Side-chain changes in a nanobody against a bacterial VOC domain-containing protein

The target, a bacterial VOC domain-containing protein: MPHPFHFAFHVLDLDESREFYSGALGATEGRSTETWVDFDFFGHQLSLHLGTPFTNEPTGKVGDHMVPMPHFGIVLPLEDWTALAGRLEERQTDFIIAPSVRFKGEPGEQWTMFFRDPSGNPIEVKGYADMDGVFAT

The starting nanobody (VHH): EVQLVESGGGVVQPGGSLRLSCAASGFTISDGAMSWVRQAPGKGPEWVSSILMLLDEALYADSVKGRFTISRDNSKNTLYLQMNSLRPEDTALYYCAKEAGHRRPFDYSSQGTLVTVSS

The site centers on a target helix that offers nonpolar surface at Leu78, Trp81, Thr82 and Ala85, flanked by the acidic Glu79, Glu89 and Glu90. Nearby strands and loops contribute Pro99, Lys104, Glu109 and Trp111. Numbering is sequential along each chain and follows no antibody scheme. All structures and binding outcomes here are computed predictions, not measurements. Each round mutates the parent, meaning the best nanobody so far, and is judged against it.

Round 1 changes Leu52 to Phe, Leu54 to Ile and Leu55 to Lys. All three leucines touch target Glu89, with Leu52 also covering Trp81, Thr82 and Ala85, and Leu55 reaching Pro99. Predicted binding is reduced, and the parent stays. No reliable pose emerges, so contacts cannot show which mutation is responsible.

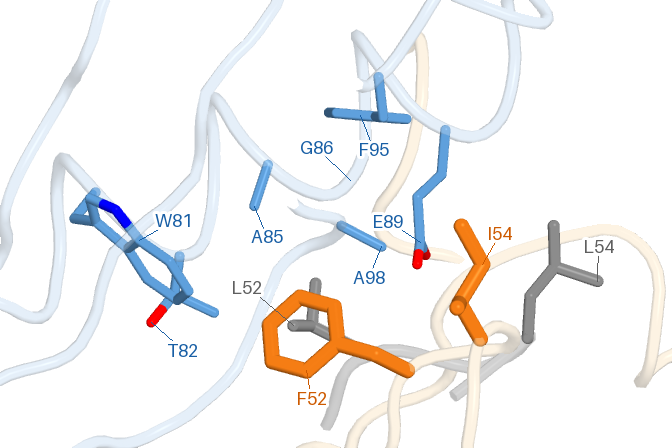
Leu52 to Phe and Leu54 to Ile near target Trp81, Ala85 and Glu89, with old side chains gray, new ones orange and target residues blue. Here and below, any dashes link polar atoms that lie close in one sampled model; only those that persist from model to model count as bonds in the text.

Round 2 makes Ala58 to Gly and His102 to Ser. Ala58 grazes target Trp111, while His102 lies against Glu79 and Asp80 and hydrogen-bonds to both. Predicted binding is greatly improved, and both mutations are carried forward. Gly58 still grazes Trp111, Ser102 only brushes Asp80, and binder Leu55 and Glu99 lose interactions. These thinner contacts do not explain the gain.

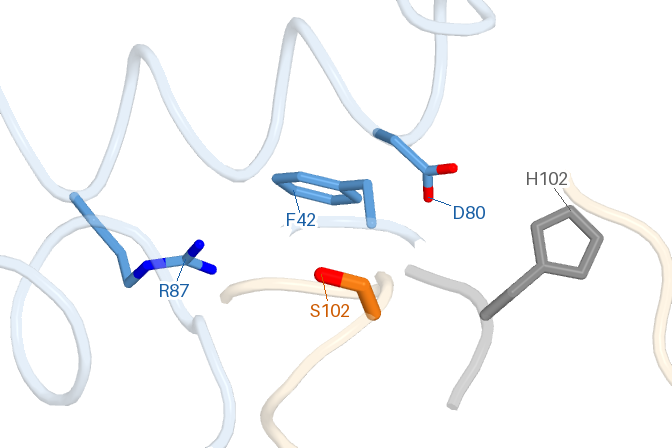
His102 to Ser near target Phe42, Asp80 and Arg87, with the old binder overlaid on the new pose.

Round 3 tries Ser50 to Arg and Arg103 to Lys. Ser50 rests on target Thr82, and Arg103 only just reaches Gly26. The variant is predicted to bind far worse and is dropped. It cannot be placed with confidence; possibly a long, charged arginine does not fit where serine meets the helix, though neither mutation is tested alone.

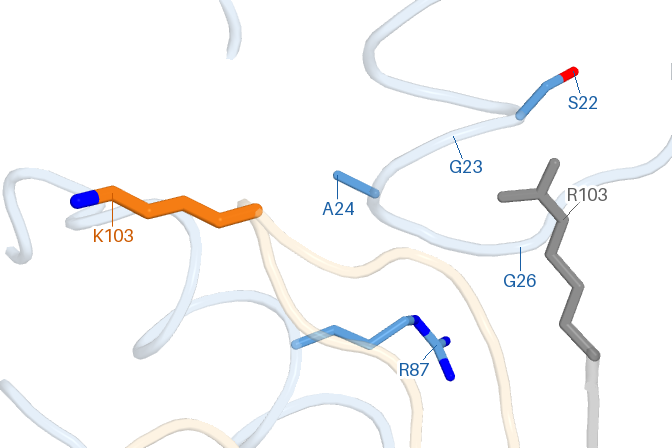
Arg103 to Lys near target Gly26 and Arg87, with the variant overlaid on the parent's pose.

In round 4, Ala100 to Ile enlarges a side chain in faint contact with target Glu79 and Ala83. Predicted binding is essentially unchanged, so alanine stays. Isoleucine does pack against Glu79, but nonpolar contact with a charged residue may be worth little.

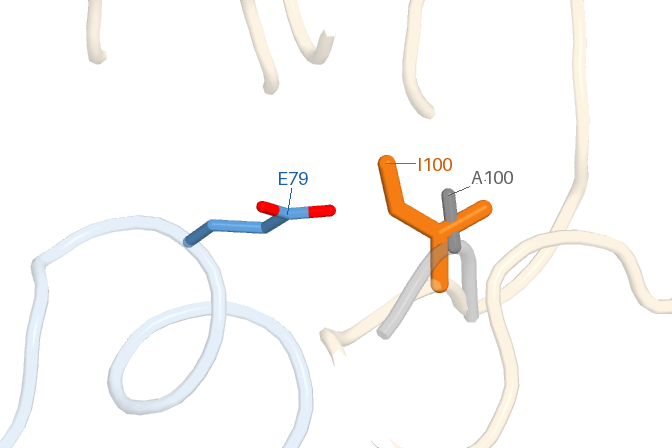
Ala100 to Ile beside target Glu79.

Round 5 changes Gly32 to Lys, where the glycine skims target Gly86, Glu89 and Glu90. The mutation is predicted to stabilize the complex and joins the parent. Lys32 lies along Glu90 and forms a salt bridge with it, while binder Met53 gains a backbone hydrogen bond to Glu89 and nearby packing shifts. A positive charge probably suits this acidic end of the helix, and replacing a flexible glycine may also steady the loop.

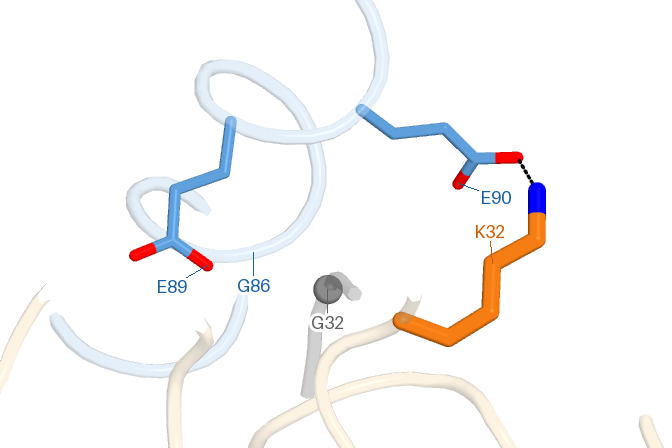
Gly32 to Lys beside target Gly86, Glu89 and Glu90.

Round 6 tests Ala100 to Leu. In this parent, the alanine touches target Thr82 and shares a backbone hydrogen bond with Ala83. The variant is predicted to bind about as well and is not kept. Leucine packs against both residues without that hydrogen bond, so extra bulk again seems to bring no net benefit.

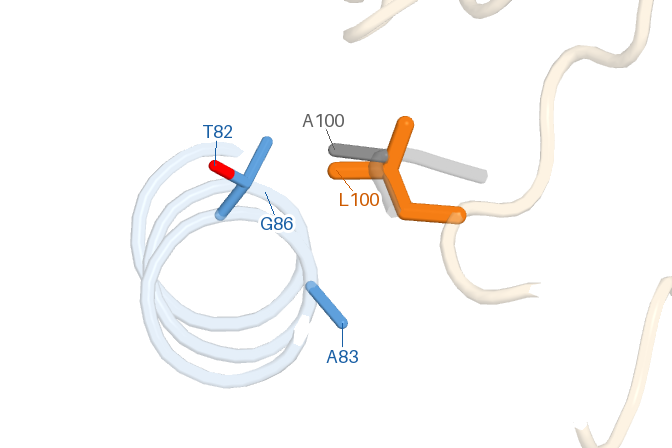
Ala100 to Leu near target Thr82, Ala83 and Gly86.

Round 7 combines Ser50 to Asp, Leu59 to Ile and Gly101 to Tyr. Ser50 and Gly101 hardly touch the helix, whereas Leu59 nestles among target Leu78, Trp81, Thr82 and Trp111. Predicted binding is sharply reduced, and the parent stands. Asp50 meets Thr82 and Tyr101 stretches from Ala83 to Glu90, but Ile59 misses both tryptophans, and binder Trp47 leaves Leu78 and Thr82. Lost hydrophobic packing is a plausible cause, although the three mutations cannot be separated.

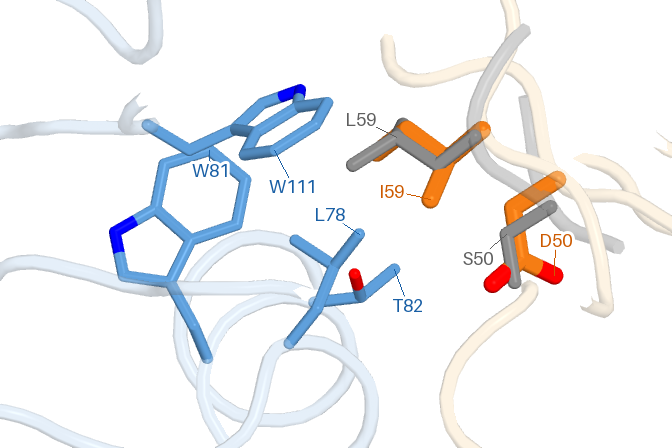
Leu59 to Ile and Ser50 to Asp near target Leu78, Trp81, Thr82 and Trp111.

Round 8 is a reversion, Ser102 to His, at a serine that now brushes target Glu79. Predicted binding is about the same, and serine remains. Histidine regains packing and a hydrogen bond with Glu79, while binder Asp62 nears the like-charged target Asp130. This indifference hints that Gly58 mattered in round 2, but the parent has changed since then.

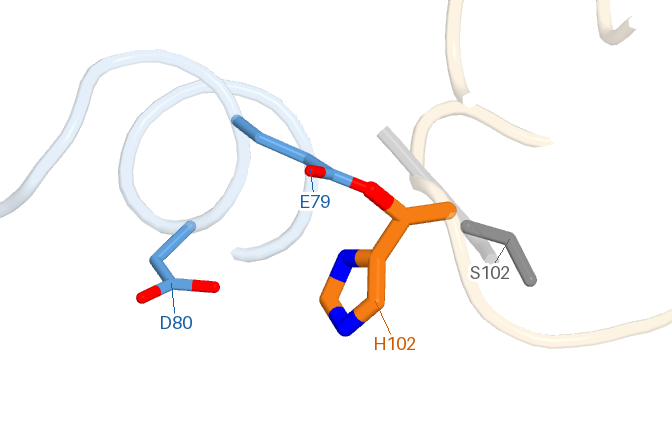
Ser102 to His beside target Glu79 and Asp80.

Round 9 makes Leu52 to Arg, replacing a side chain that sits on target Trp81, Ala85 and Glu89. This is predicted to impair binding severely, so leucine stays. There is no dependable pose to inspect. The likely problem is a charged group forced against nonpolar surface, a cost that nearby Glu89 apparently cannot repay.

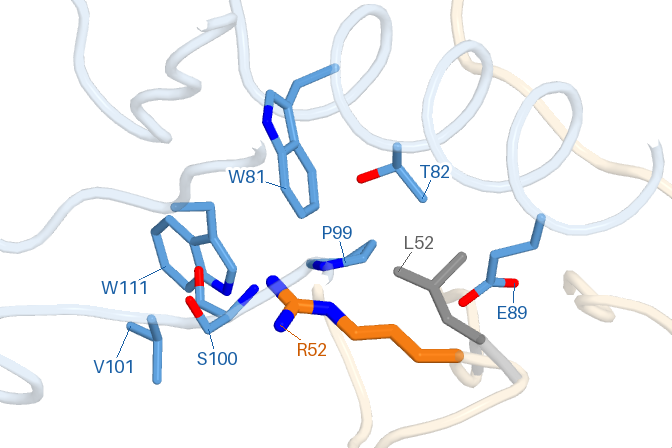
Leu52 to Arg near target Trp81, Glu89 and Trp111, with the variant overlaid on the parent's pose.

Round 10 brings Leu55 to Ile, Leu59 to Arg and Gly101 to Arg. Leu55 contacts target Pro99 and Ser100, Leu59 occupies the patch around Trp81, and Gly101 skims the helix. The variant is predicted to bind far worse and is set aside. It docks differently, with Ile55 at Glu89 and Glu90, Arg59 hydrogen-bonding to the backbone of Glu89 and Arg91, and Arg101 lacking a steady partner. The shift suggests that the original fit cannot accommodate this set, perhaps because of the charge at position 59.

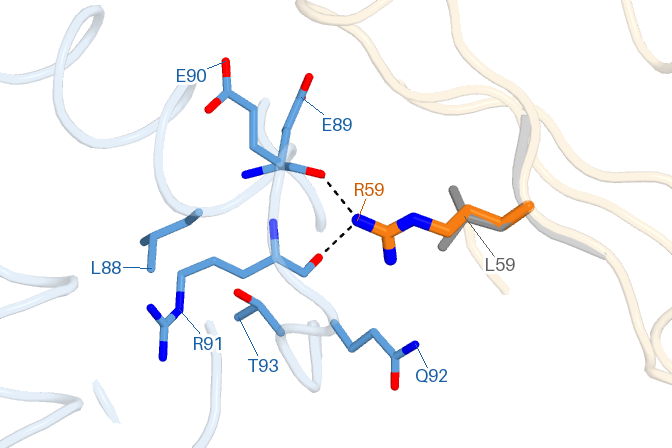
Leu59 to Arg near target Glu89, Glu90 and Arg91, with the old binder overlaid on the new pose.

Round 11 introduces two aromatics, Leu52 to Tyr and Leu54 to Phe. Leu52 covers target Trp81, Ala85 and Glu89. Leu54 makes a backbone hydrogen bond to Glu89 and fits among that residue, Phe95, Ala98 and Pro99. The pair is predicted to destabilize the complex greatly and is discarded. No convincing pose is found, as in round 1, which suggests that these positions need leucine's shape as well as its nonpolar character.

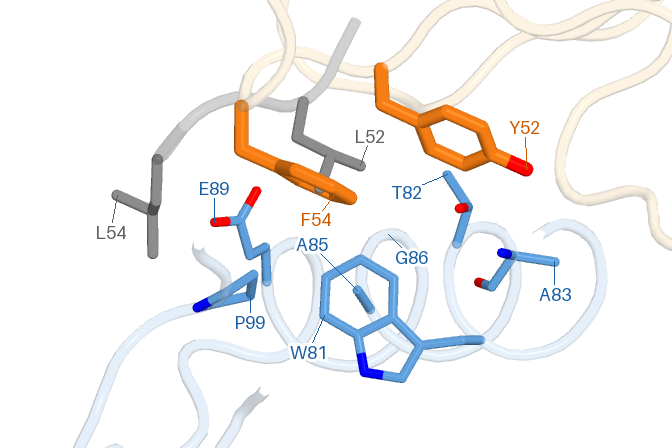
Leu52 to Tyr and Leu54 to Phe near target Trp81, Ala85, Glu89 and Pro99.

Round 12 makes Lys32 to Asn and Leu59 to Asn. Lys32 pairs with target Glu90, and Leu59 contacts Leu78, Trp81, Thr82 and Trp111. Predicted binding is much reduced, and neither mutation is kept. Asn32 has no lasting contact, while Asn59 keeps Leu78 and Trp111 and hydrogen-bonds to Thr82 but loses Trp81. Both the missing salt bridge and a polar amide in a hydrophobic patch could contribute.

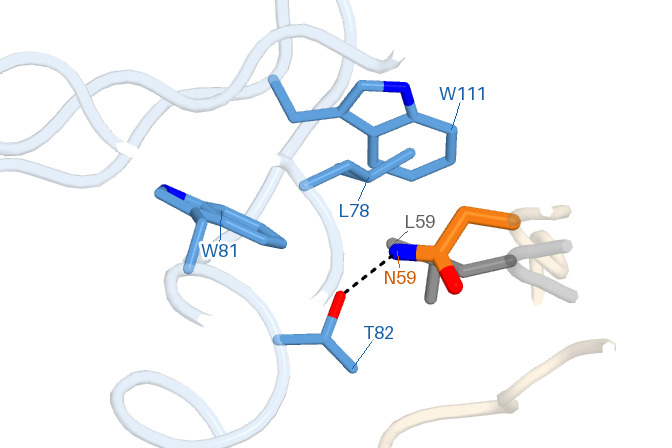
Leu59 to Asn among target Leu78, Trp81, Thr82 and Trp111.

Round 13 changes Ser30 to Gly, Glu57 to Asp and Arg103 to Lys. Ser30 has no steady partner, while Glu57 and Arg103 pack against and form salt bridges with target Lys104 and Glu79, respectively. Predicted binding is improved, and all three enter the parent. Gly30 remains uninvolved, Asp57 keeps only the salt bridge, and Lys103 keeps only the packing. The shorter aspartate might form its ion pair with less loss of freedom, but the contacts offer no clear explanation and no single mutation can be credited.

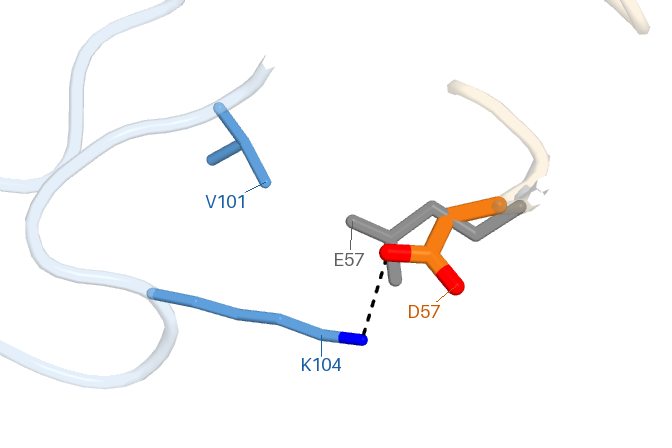
Glu57 to Asp near target Val101 and Lys104.

Round 14 pairs Leu54 to Val with Ala100 to Val. Leu54 spans target Glu89, Phe95, Ala98 and Pro99, and Ala100 rests on Thr82. The variant is predicted to bind much worse, leaving the parent in place. Val54 retains the backbone hydrogen bond to Glu89 but none of the packing, Val100 makes no stable contact, and binder Leu55 slips off Pro99. Since position 100 tolerated larger residues earlier, shortening residue 54 is the likelier cause.

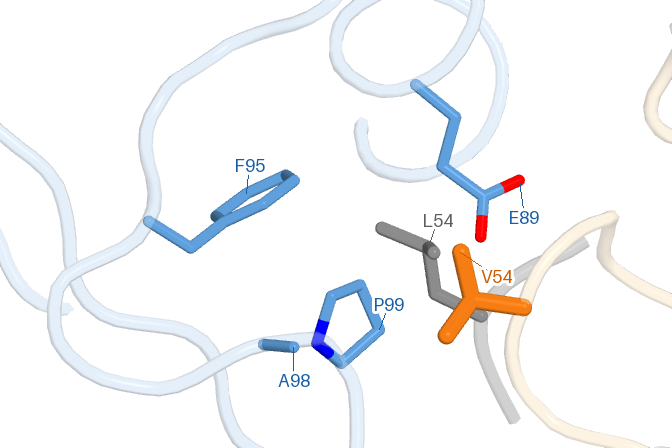
Leu54 to Val near target Glu89, Phe95, Ala98 and Pro99.

Round 15 tries Met53 to Tyr and Gly101 to Trp. Met53 lies against target Glu89 and hydrogen-bonds to it through the backbone, while Gly101 lightly touches Glu79, Thr82 and Ala83. Together they are predicted to impair binding strongly and are dropped. Tyr53 keeps the hydrogen bond without the packing. Trp101 packs against and hydrogen-bonds to Glu79, but binder Arg104 moves close to target Arg87. The large rings may displace the loops, at a cost exceeding the value of the new contacts.

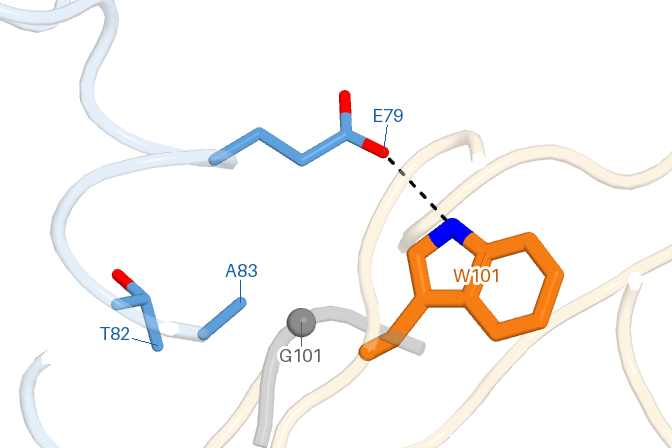
Gly101 to Trp near target Glu79, Thr82 and Ala83.

Round 16 changes Leu55 to Tyr, where leucine rests on target Pro99 and Ser100. Predicted binding is reduced, and leucine is retained. Tyrosine contacts Ser100 and Val101 instead, suggesting that the longer ring overshoots the nonpolar surface of Pro99.

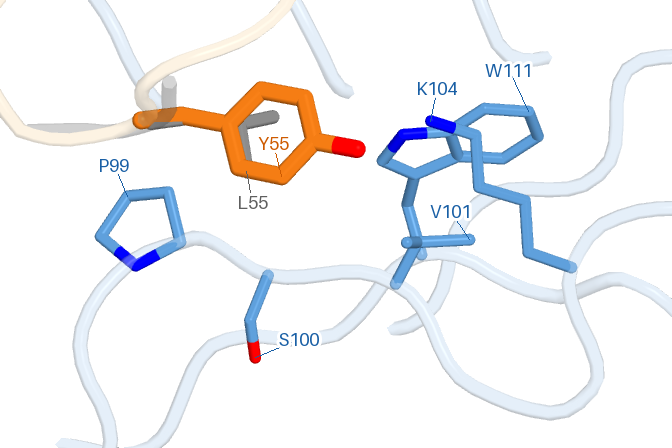
Leu55 to Tyr near target Pro99, Ser100 and Val101.

The best design overall comes from round 13 and is predicted to bind far better than the start, with a confidently modelled interface. It carries Ser30 to Gly, Gly32 to Lys, Glu57 to Asp, Ala58 to Gly, His102 to Ser and Arg103 to Lys.

Its sequence: EVQLVESGGGVVQPGGSLRLSCAASGFTIGDKAMSWVRQAPGKGPEWVSSILMLLDDGLYADSVKGRFTISRDNSKNTLYLQMNSLRPEDTALYYCAKEAGSKRPFDYSSQGTLVTVSS

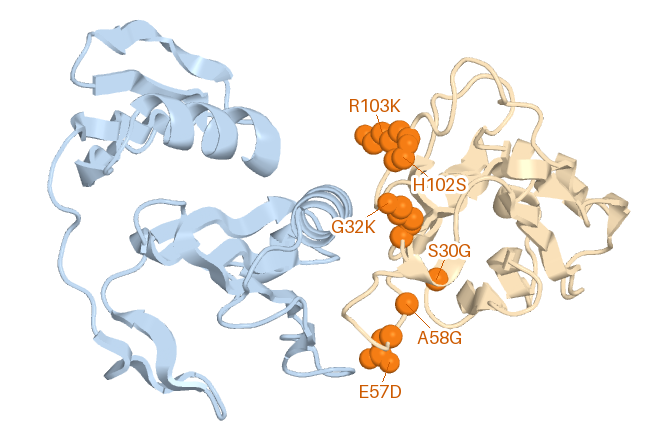
The whole final complex, with the target pale blue, the binder pale orange and side chains that differ from the start as orange spheres.

Against this target, the predictions favor a closely fitted hydrophobic core. Binder Leu52 covers target Trp81 and Ala85, Leu54 reaches Phe95, Ala98 and Pro99, Leu55 rests on Pro99 and Ser100, and Leu59 meets Leu78, Trp81 and Trp111. Binder Trp47 adds packing on the helix, and the backbones of Met53 and Leu54 hold target Glu89. Every variant that replaces one of these leucines is predicted to bind worse, although only positions 52 and 55 are tested alone.

Around that core, the predictions favor complementary charges, with binder Asp57 facing target Lys104 and binder Lys65 facing target Glu109. Lysine is also preferred over glycine at binder position 32, though its salt bridge to Glu90 is not among the final design's contacts. Binder position 100 accepts Ala, Ile or Leu, and position 102 accepts Ser or His. The changes to avoid are charged, polar, aromatic or beta-branched replacements for the core leucines and, less certainly, charge at binder position 50 or bulk at 101. Added contacts at the rim do not reliably improve predicted binding, so preserving the fit of the core comes first.